User: An aspartate juts from a helix of my target, an ABM domain-containing protein, amid the largely nonpolar surface that my nanobody faces.

The target sequence is: MAIRKEKFTMIKVAAQNNIKADKIDEFIAIAKNLVAETRKYDAGCVRYELLQDVKNPQLLTMLEEWDDQEALNNHLLSQHFKDAMATFAGYLEKPGEINLYKTLA

The starting nanobody is: EVQLLESGGGEVQPGGSLRLSCAASGFTFSDYGLSWYRQAPGKQREWVSVILSTGSTTYAESVKGRFTISRDNAKNTLYLQMSSLRAEDTAVYYCAKFNFIDLKPLFYWGQGTLVTVKP

Backbone model:
């Protein structure tokens, strides 16, 4: 019998970043590559979208959806994620905020 | 256990050069991007440069063209070659590894090495 994962373990992520004003364009270019590599290579990635606040261009959010915790964990261990995060760390005005959600409705 | 140990700091005259080293252990060095940060007296710690696992490099605008980050994966060592040093480069320089643990950002820091550029 195959081991099954329940669909109800799907995870939504909002990773919000405050980017230094002079690094916005560089952040977006690198984040777009991260989006492309994540969608292409990371099994269980349902959604991976880069969003920019309509009033504050320094507020950039990655909106993500993953099949389960294992899919998210594998993404966090991927080389494309680790390399992007190493670069982003220098571009932040303050530490980023990452929140995980389950869907209620 | 992640350990980072900076060395190579000292006193230098304006326009001079120094090479900083950071000996790393406790992780697979070649799998991670590594960074230099610095903290001048009375100021917040600021990012200087990063080198990725691929060898790609990025620099803060204030040091671009004067500082060169590099790595030697066989020796688990990160370097910062500093040239054309100015008084505003005076700071404690830190080697850093960025990671996520339980979806929280975490920096591992070394103890720092002091660079003093005499006026």
């Amino acid at each position: 019998m195959a081991i099954r994962k329940e669909k109800f373990t799907m995870i939504k992520v909002a990773a919000q970043n405050n980017i230094k004003a002079d690094k916005i364009d560089e952040f977006i270019a690198i984040a777009k590559n991260l989006v492309a590599e994540t969608r292409k290579y990371d099994a269980g990635c349902v959604r991976y979208e880069l969003l920019q606040d309509v009033k504050n261009p320094q507020l950039l959010t990655m909106l993500e959806e993953w099949d389960d915790q294992e899919a998210l964990n594998n993404h966090l261990l991927s080389q494309h994620f680790k390399d992007a995060m190493a670069t982003f760390a220098g571009y932040l005005e303050k530490p980023g905020e990452i929140n995980l959600y389950k869907t209620l409705a | 256990e992640v350990q980072l140990l900076e060395s190579g700091g000292g006193e230098v005259q304006p326009g001079g050069s120094l090479r900083l080293s950071c000996a790393a252990s406790g992780f697979t060095f070649s799998d991670y991007g590594l960074s230099w940060y610095r903290q001048a007296p009375g100021k917040q710690r600021e990012w200087v440069s990063v080198i990725l696992s691929t060898g790609s490099t990025t620099y803060a605008e204030s040091v671009k063209g004067r500082f060169t980050i590099s790595r030697d994966n066989a020796k688990n060592t990160l370097y910062l070659q500093m040239s054309s040093l100015r008084a505003e480069d005076t700071a404690v320089y830190y080697c850093a590894k960025f990671n996520f643990i339980d979806l929280k950002p975490l920096f591992y820091w070394g103890q720092g090495t002091l660079v003093t550029v005499k006026p």

How do they fit together?

Model: Every structure and binding effect here is computed by a predictive model, not measured. Numbering runs sequentially along each chain, with no antibody scheme.

That aspartate is target Asp83. In the binder's CDR2 loop, Leu52 rests against it, while Ser53 hydrogen-bonds to it and to target Gln79. In CDR3, Phe98, Phe100 and Leu103 cover a nonpolar patch that includes target Leu76, Phe81, Met85, Ile98 and Leu100. Framework Trp47 lies against target Gly90 and Tyr91.

User: Is Gly33Ala in the binder a good idea or a bad idea for binding?

Model: A good idea: predicted affinity rises, and this becomes the baseline, the design to beat. In CDR1, glycine grazes target Asp83 and Ala86, and alanine grazes only Ala86. Elsewhere, binder Glu61 gains a salt bridge to target Lys23 while nearing the like-charged Glu26, and binder Tyr32, Val50 and Thr58 lose packing. These mixed contacts don't explain the gain, though alanine may steady the backbone.

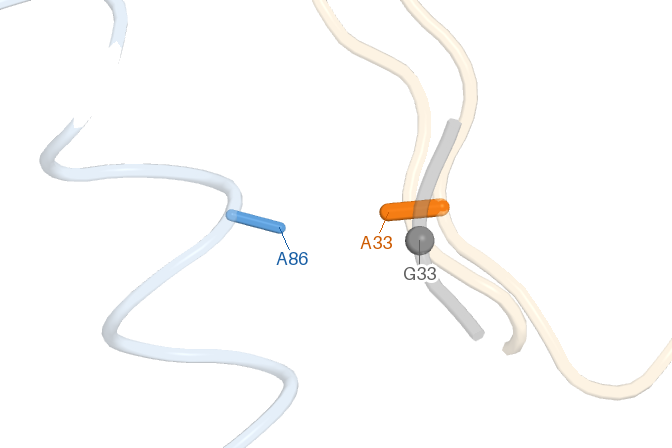
Gly33Ala beside target Ala86, with the old side chain in gray, the new one in orange and the target in blue. Throughout, dashed lines are the polar contacts of just the one model drawn; only those that persist from model to model count as bonds in the text.

User: Should I prioritize Leu103Gln when choosing which binders to make?

Model: No, predicted binding falls steeply. Leucine in CDR3 nestles against target Leu76 and Leu100, whereas the glutamine variant has no reliable placement on the target. A polar amide probably suits those hydrocarbon neighbors poorly.

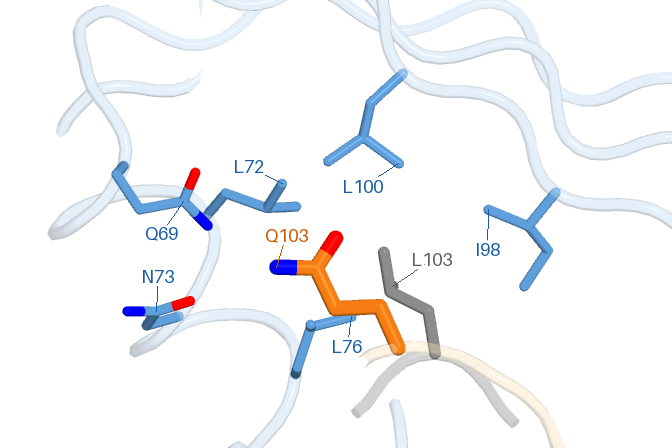
Leu103Gln with target Leu72, Leu76, Ile98 and Leu100.

User: Is it correct to say that Thr58Ile outperforms the baseline?

Model: No, it is predicted to underperform by a wide margin. Threonine in CDR2 only brushes target Thr87 and Tyr91. With isoleucine the modelled complex is too uncertain to read contacts from, so the cause is unclear.

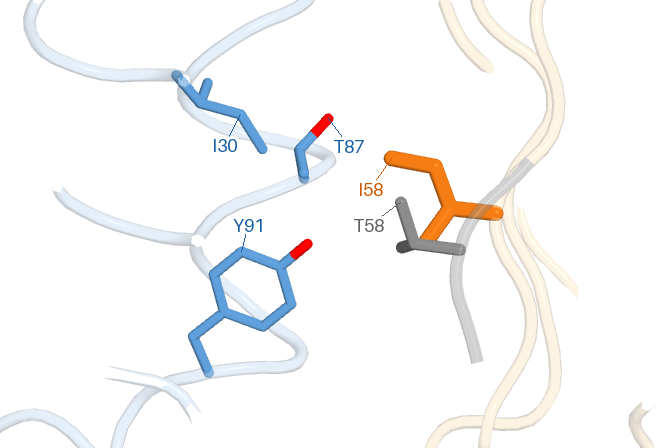
Thr58Ile near target Ile30, Thr87 and Tyr91.

User: If we make Thr58Tyr, do we lose affinity?

Model: No, we are predicted to gain it, and Tyr58 joins the baseline. Where threonine makes only glancing contact, tyrosine lies against target Ile30 and Thr87. Its long, flat ring seems to span a gap that shorter, branched side chains cannot.

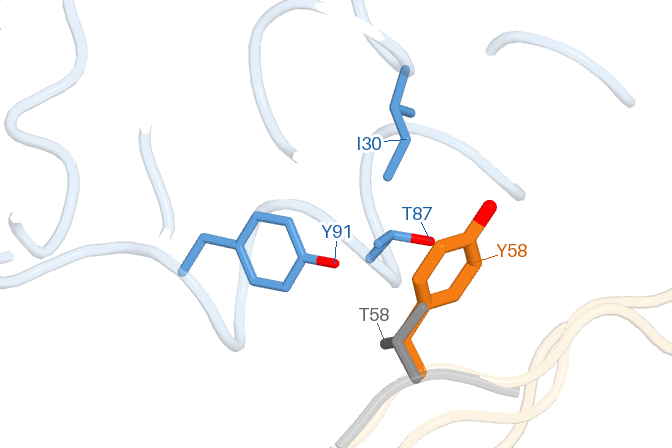
Thr58Tyr near target Ile30, Thr87 and Tyr91.

User: Hypothetically, would Ser53Thr make binding worse or better?

Model: Neither, by prediction, so the baseline keeps serine. Serine hydrogen-bonds to target Gln79 and Asp83, and threonine only to Asp83. Retaining a small side chain with a hydroxyl may be enough to break even.

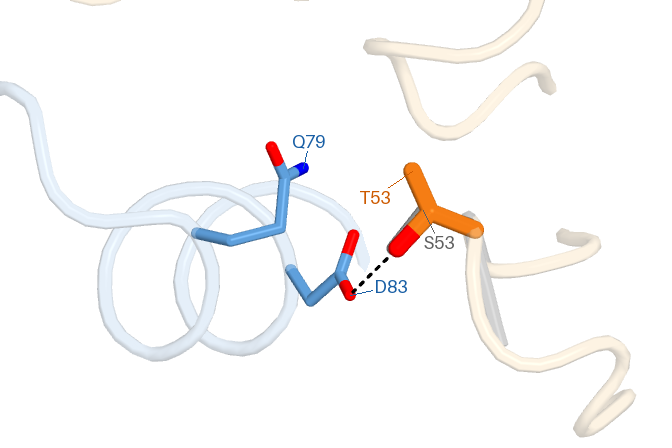
Ser53Thr with target Gln79 and Asp83.

User: And Ser53Tyr: good idea or bad?

Model: Bad, as computed binding drops sharply. Tyrosine presses against target Gln79 and Asp83 without either of serine's hydrogen bonds, and binder Phe98 loses contact with target Ala89. The ring probably crowds this spot and carries its hydroxyl past the polar partners.

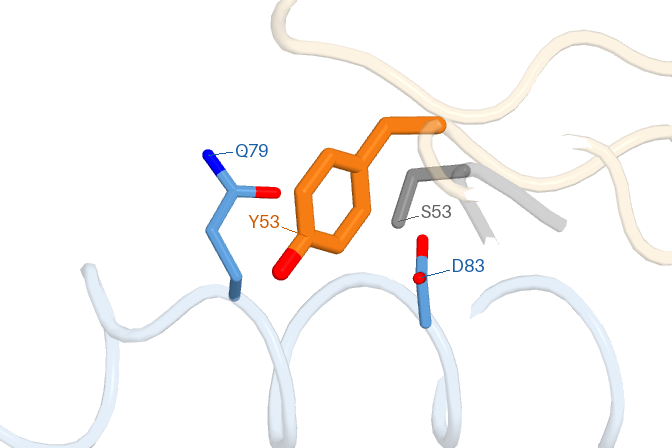
Ser53Tyr with target Gln79 and Asp83.

User: Does Ala33Val deserve priority?

Model: No, expected binding is far weaker. Alanine just reaches target Ala86, and with valine the nanobody finds no dependable pose. Since alanine beats both glycine and valine, there may be room for a methyl group and little more.

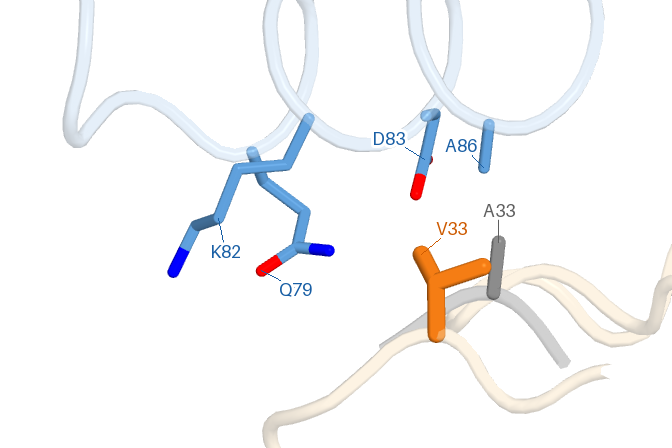
Ala33Val among target Gln79, Lys82, Asp83 and Ala86.

User: Would it be accurate to say Tyr58Asp beats the baseline?

Model: No, its predicted binding is far worse. Aspartate trades the packing on target Ile30 and Thr87 for a salt bridge to Lys23 and a hydrogen bond and packing with Tyr91. It also sits near negatively charged target Glu26, and the pose shifts. The new bonds apparently cannot offset that repulsion and the missing ring.

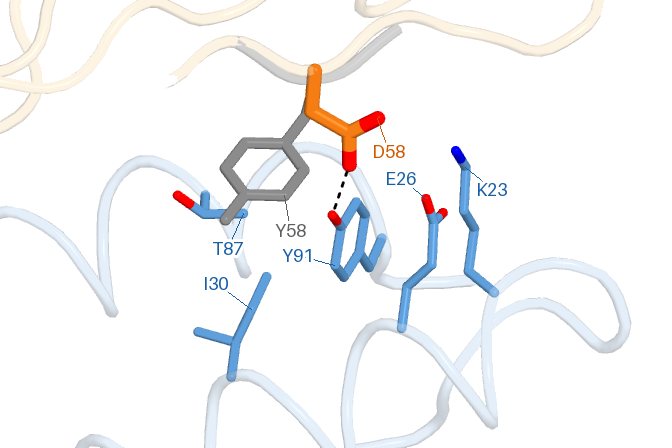
Tyr58Asp with target Lys23, Glu26, Ile30, Thr87 and Tyr91.

User: Does Asp31Gly cost us affinity?

Model: No, modelled affinity improves, and the change is carried forward. This CDR1 position hydrogen-bonds to target Gln79 through its backbone both before and after, so the bond needs no side chain. The contacts leave the gain unexplained, though removing a negative charge in the region of target Asp83 might help.

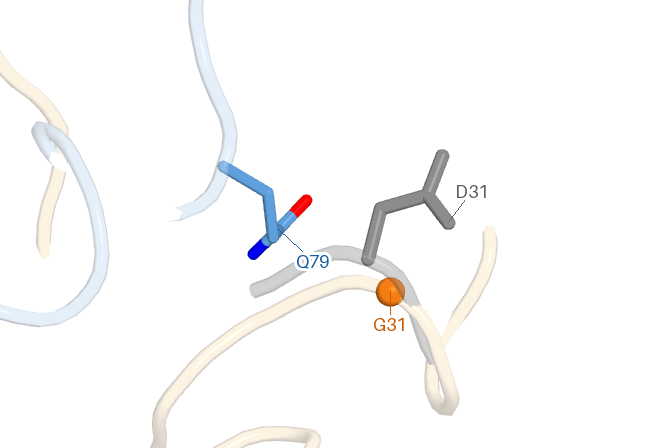
Asp31Gly beside target Gln79.

User: Would Asn99Asp make a better binder or a worse one?

Model: Neither: predicted binding is about the same, and the baseline stands. In this trial, neither the amide nor the similarly sized acid holds a stable target contact from this CDR3 position.

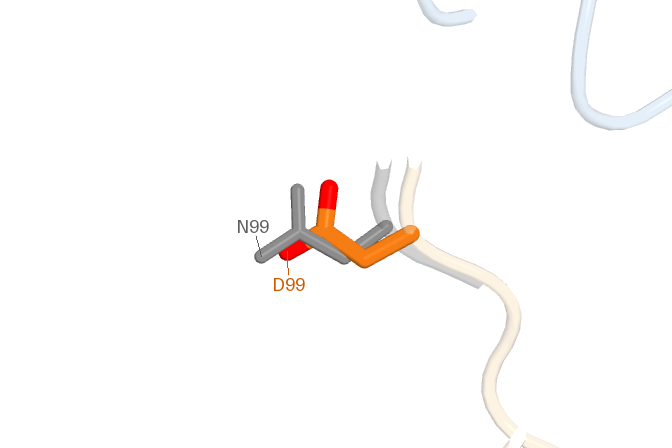
Asn99Asp, with no target residue close enough to be drawn.

User: Is the pair Phe98Met/Leu103Tyr a good or bad idea?

Model: Neither, really. Computed binding holds steady, and the pair is not kept. Methionine retains phenylalanine's contacts with target Met85 and Ala86 but loses Ala89. Tyrosine keeps target Leu76 and Leu100, exchanges Ile98 for Leu72, and hydrogen-bonds to Gln69 and Asn73. Binder Val50 also picks up target Ala86. The two changes could each be neutral, or they could cancel.

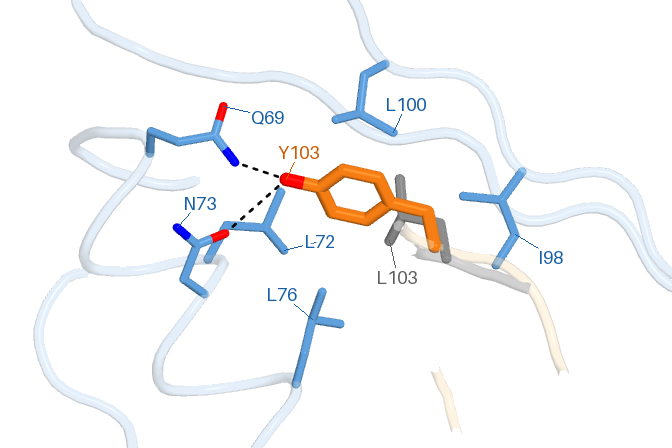
Leu103Tyr with target Gln69, Leu72, Asn73, Leu76, Ile98 and Leu100.

User: Should Tyr58Gln go high on my list?

Model: No, predicted binding falls a long way. Glutamine hydrogen-bonds to target Tyr91 but gives up Ile30 and Thr87. Packing is also lost between binder Glu61 and target Asp22, and between binder Phe100 and target Met85. As with aspartate, a polar bond seems a poor substitute for the ring's broad surface.

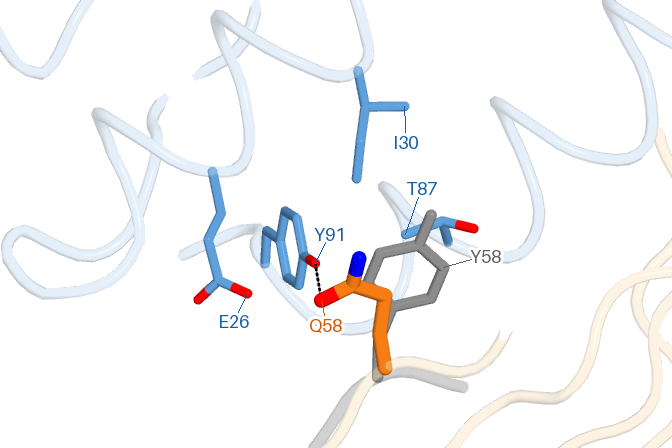
Tyr58Gln near target Glu26, Ile30, Thr87 and Tyr91.

User: Is it fair to say Leu52Lys outperforms the baseline?

Model: No, it is expected to bind far less well. Leucine leans on target Asp83, and the lysine variant yields no trustworthy pose. An opposite charge looks attractive beside an aspartate, but leucine's shape and nonpolar surface may matter more, and lysine is costly to strip of water.

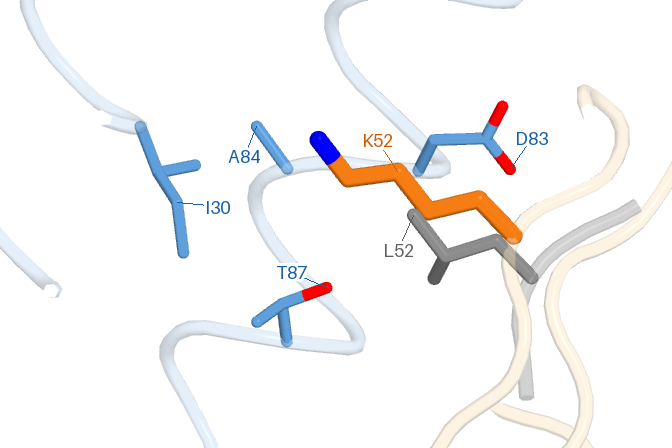
Leu52Lys with target Ile30, Asp83, Ala84 and Thr87.

User: If we make Leu103Val, is affinity lost?

Model: Yes, predicted affinity falls. In the current baseline, leucine touches target Leu76, Ile98 and Leu100. Valine keeps both leucines but misses Ile98, although binder Phe107 gains contact with target Ala89. Valine is suitably nonpolar but probably too short.

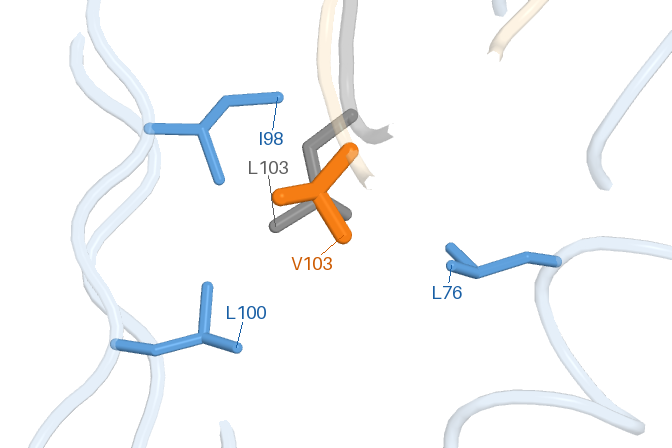
Leu103Val with target Leu76, Ile98 and Leu100.

User: Suppose we try Leu52Lys/Leu103Asp. Better or worse?

Model: Far worse, in the prediction. Charges replace the leucine on target Asp83 and the leucine on target Leu76, Ile98 and Leu100, and no convincing complex emerges. Aspartate is an unlikely match for that oily patch, but Leu52Lys alone already does comparable damage, so this trial cannot isolate its effect.

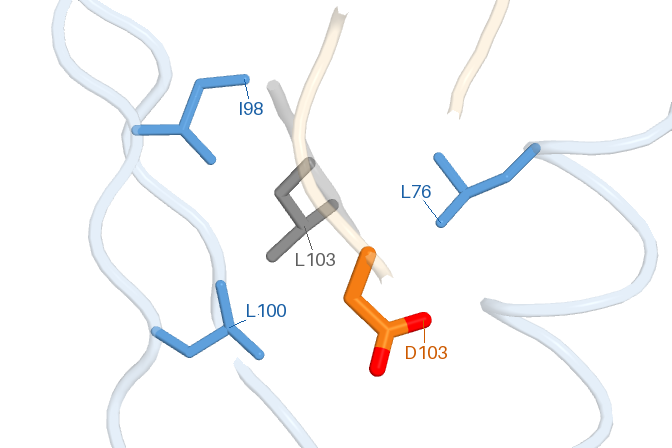
Leu103Asp, laid onto the earlier design's pose, with target Leu76, Ile98 and Leu100.

User: What about Ser53Thr/Asn99Asp, good idea or bad?

Model: Good: computed affinity rises, and both changes enter the baseline. Threonine gives up serine's bond to target Gln79 but holds Asp83 through side-chain and backbone hydrogen bonds as well as packing. Binder Asp99 forms a salt bridge to target Lys82, where asparagine has no lasting partner. Each change is about neutral alone, Ser53Thr on an earlier baseline, so they may cooperate in gripping adjacent residues of the helix.

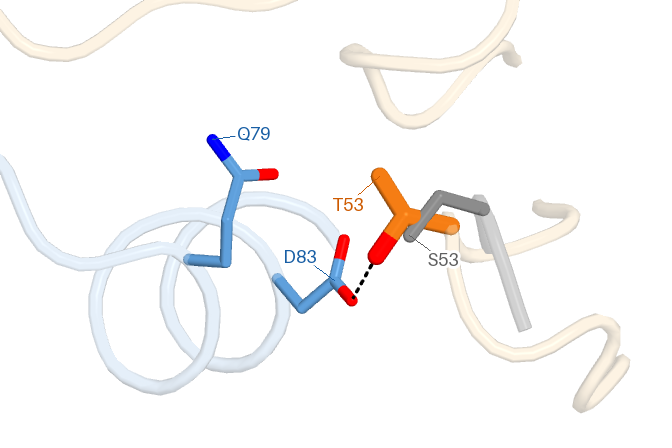
Ser53Thr with target Gln79 and Asp83.

User: Should I prioritize Asp99Trp?

Model: No, modelled binding falls, so Asp99 stays. Tryptophan loses the salt bridge to target Lys82 and finds no stable contact in return. Binder Thr53 also loses its backbone bond and packing with target Asp83, which fits the idea that these two positions support each other.

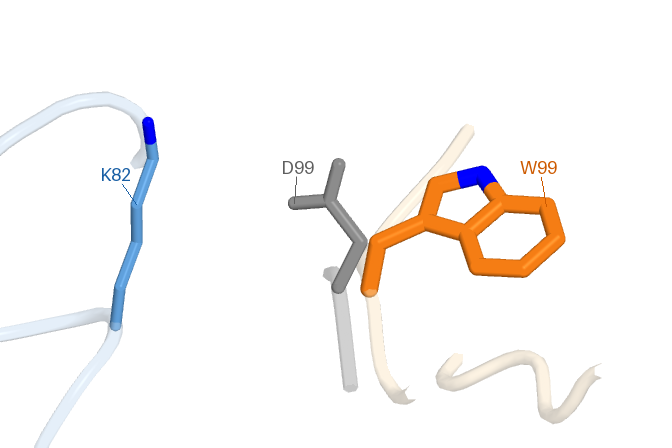
Asp99Trp beside target Lys82.

User: Which design comes out best overall?

Model: The one carrying Asp31Gly/Gly33Ala/Ser53Thr/Thr58Tyr/Asn99Asp. It is predicted to bind far better than the start, and its interface is modelled with confidence.

Its sequence is: EVQLLESGGGEVQPGGSLRLSCAASGFTFSGYALSWYRQAPGKQREWVSVILTTGSTYYAESVKGRFTISRDNAKNTLYLQMSSLRAEDTAVYYCAKFDFIDLKPLFYWGQGTLVTVKP

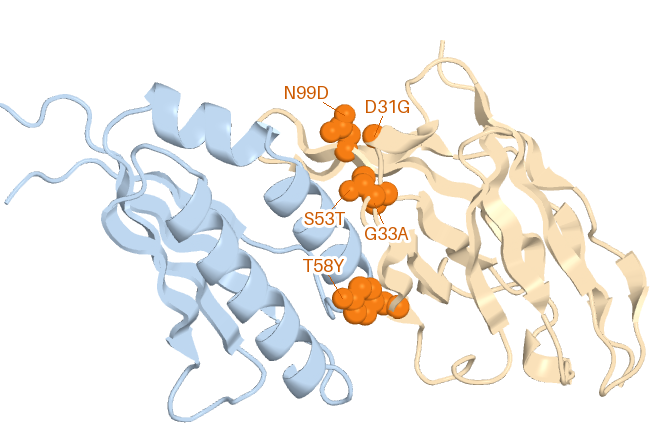
The whole final complex, with the target in pale blue, the binder in pale orange and the side chains that differ from the start as orange spheres.

User: So what does this target want from a binder?

Model: The predictions favor a compact polar grip flanked by well-fitted nonpolar contacts. At the center, they favor binder Thr53 and Asp99 together, a small hydroxyl for target Asp83 and an acid for target Lys82, with binder Leu52 alongside.

On one flank, they favor tyrosine's ring at binder position 58, reaching target Ile30 and Thr87. On the other, they favor a nonpolar side chain with leucine's reach at 103, against target Leu76 and Leu100, though tyrosine is tolerated there when paired with Phe98Met. Binder Phe98 and Phe100 cover the area around target Met85, and binder Trp47 covers target Gly90 and Tyr91, but no trial isolates their contributions. In CDR1, small residues fare best: glycine at 31 and alanine at 33.

The predictions disfavor valine at 33, lysine at 52, bulky rings at 53 or 99, isoleucine, aspartate or glutamine at 58, and glutamine or valine at 103. They favor new polar bonds when these come without sacrificing the surrounding packing.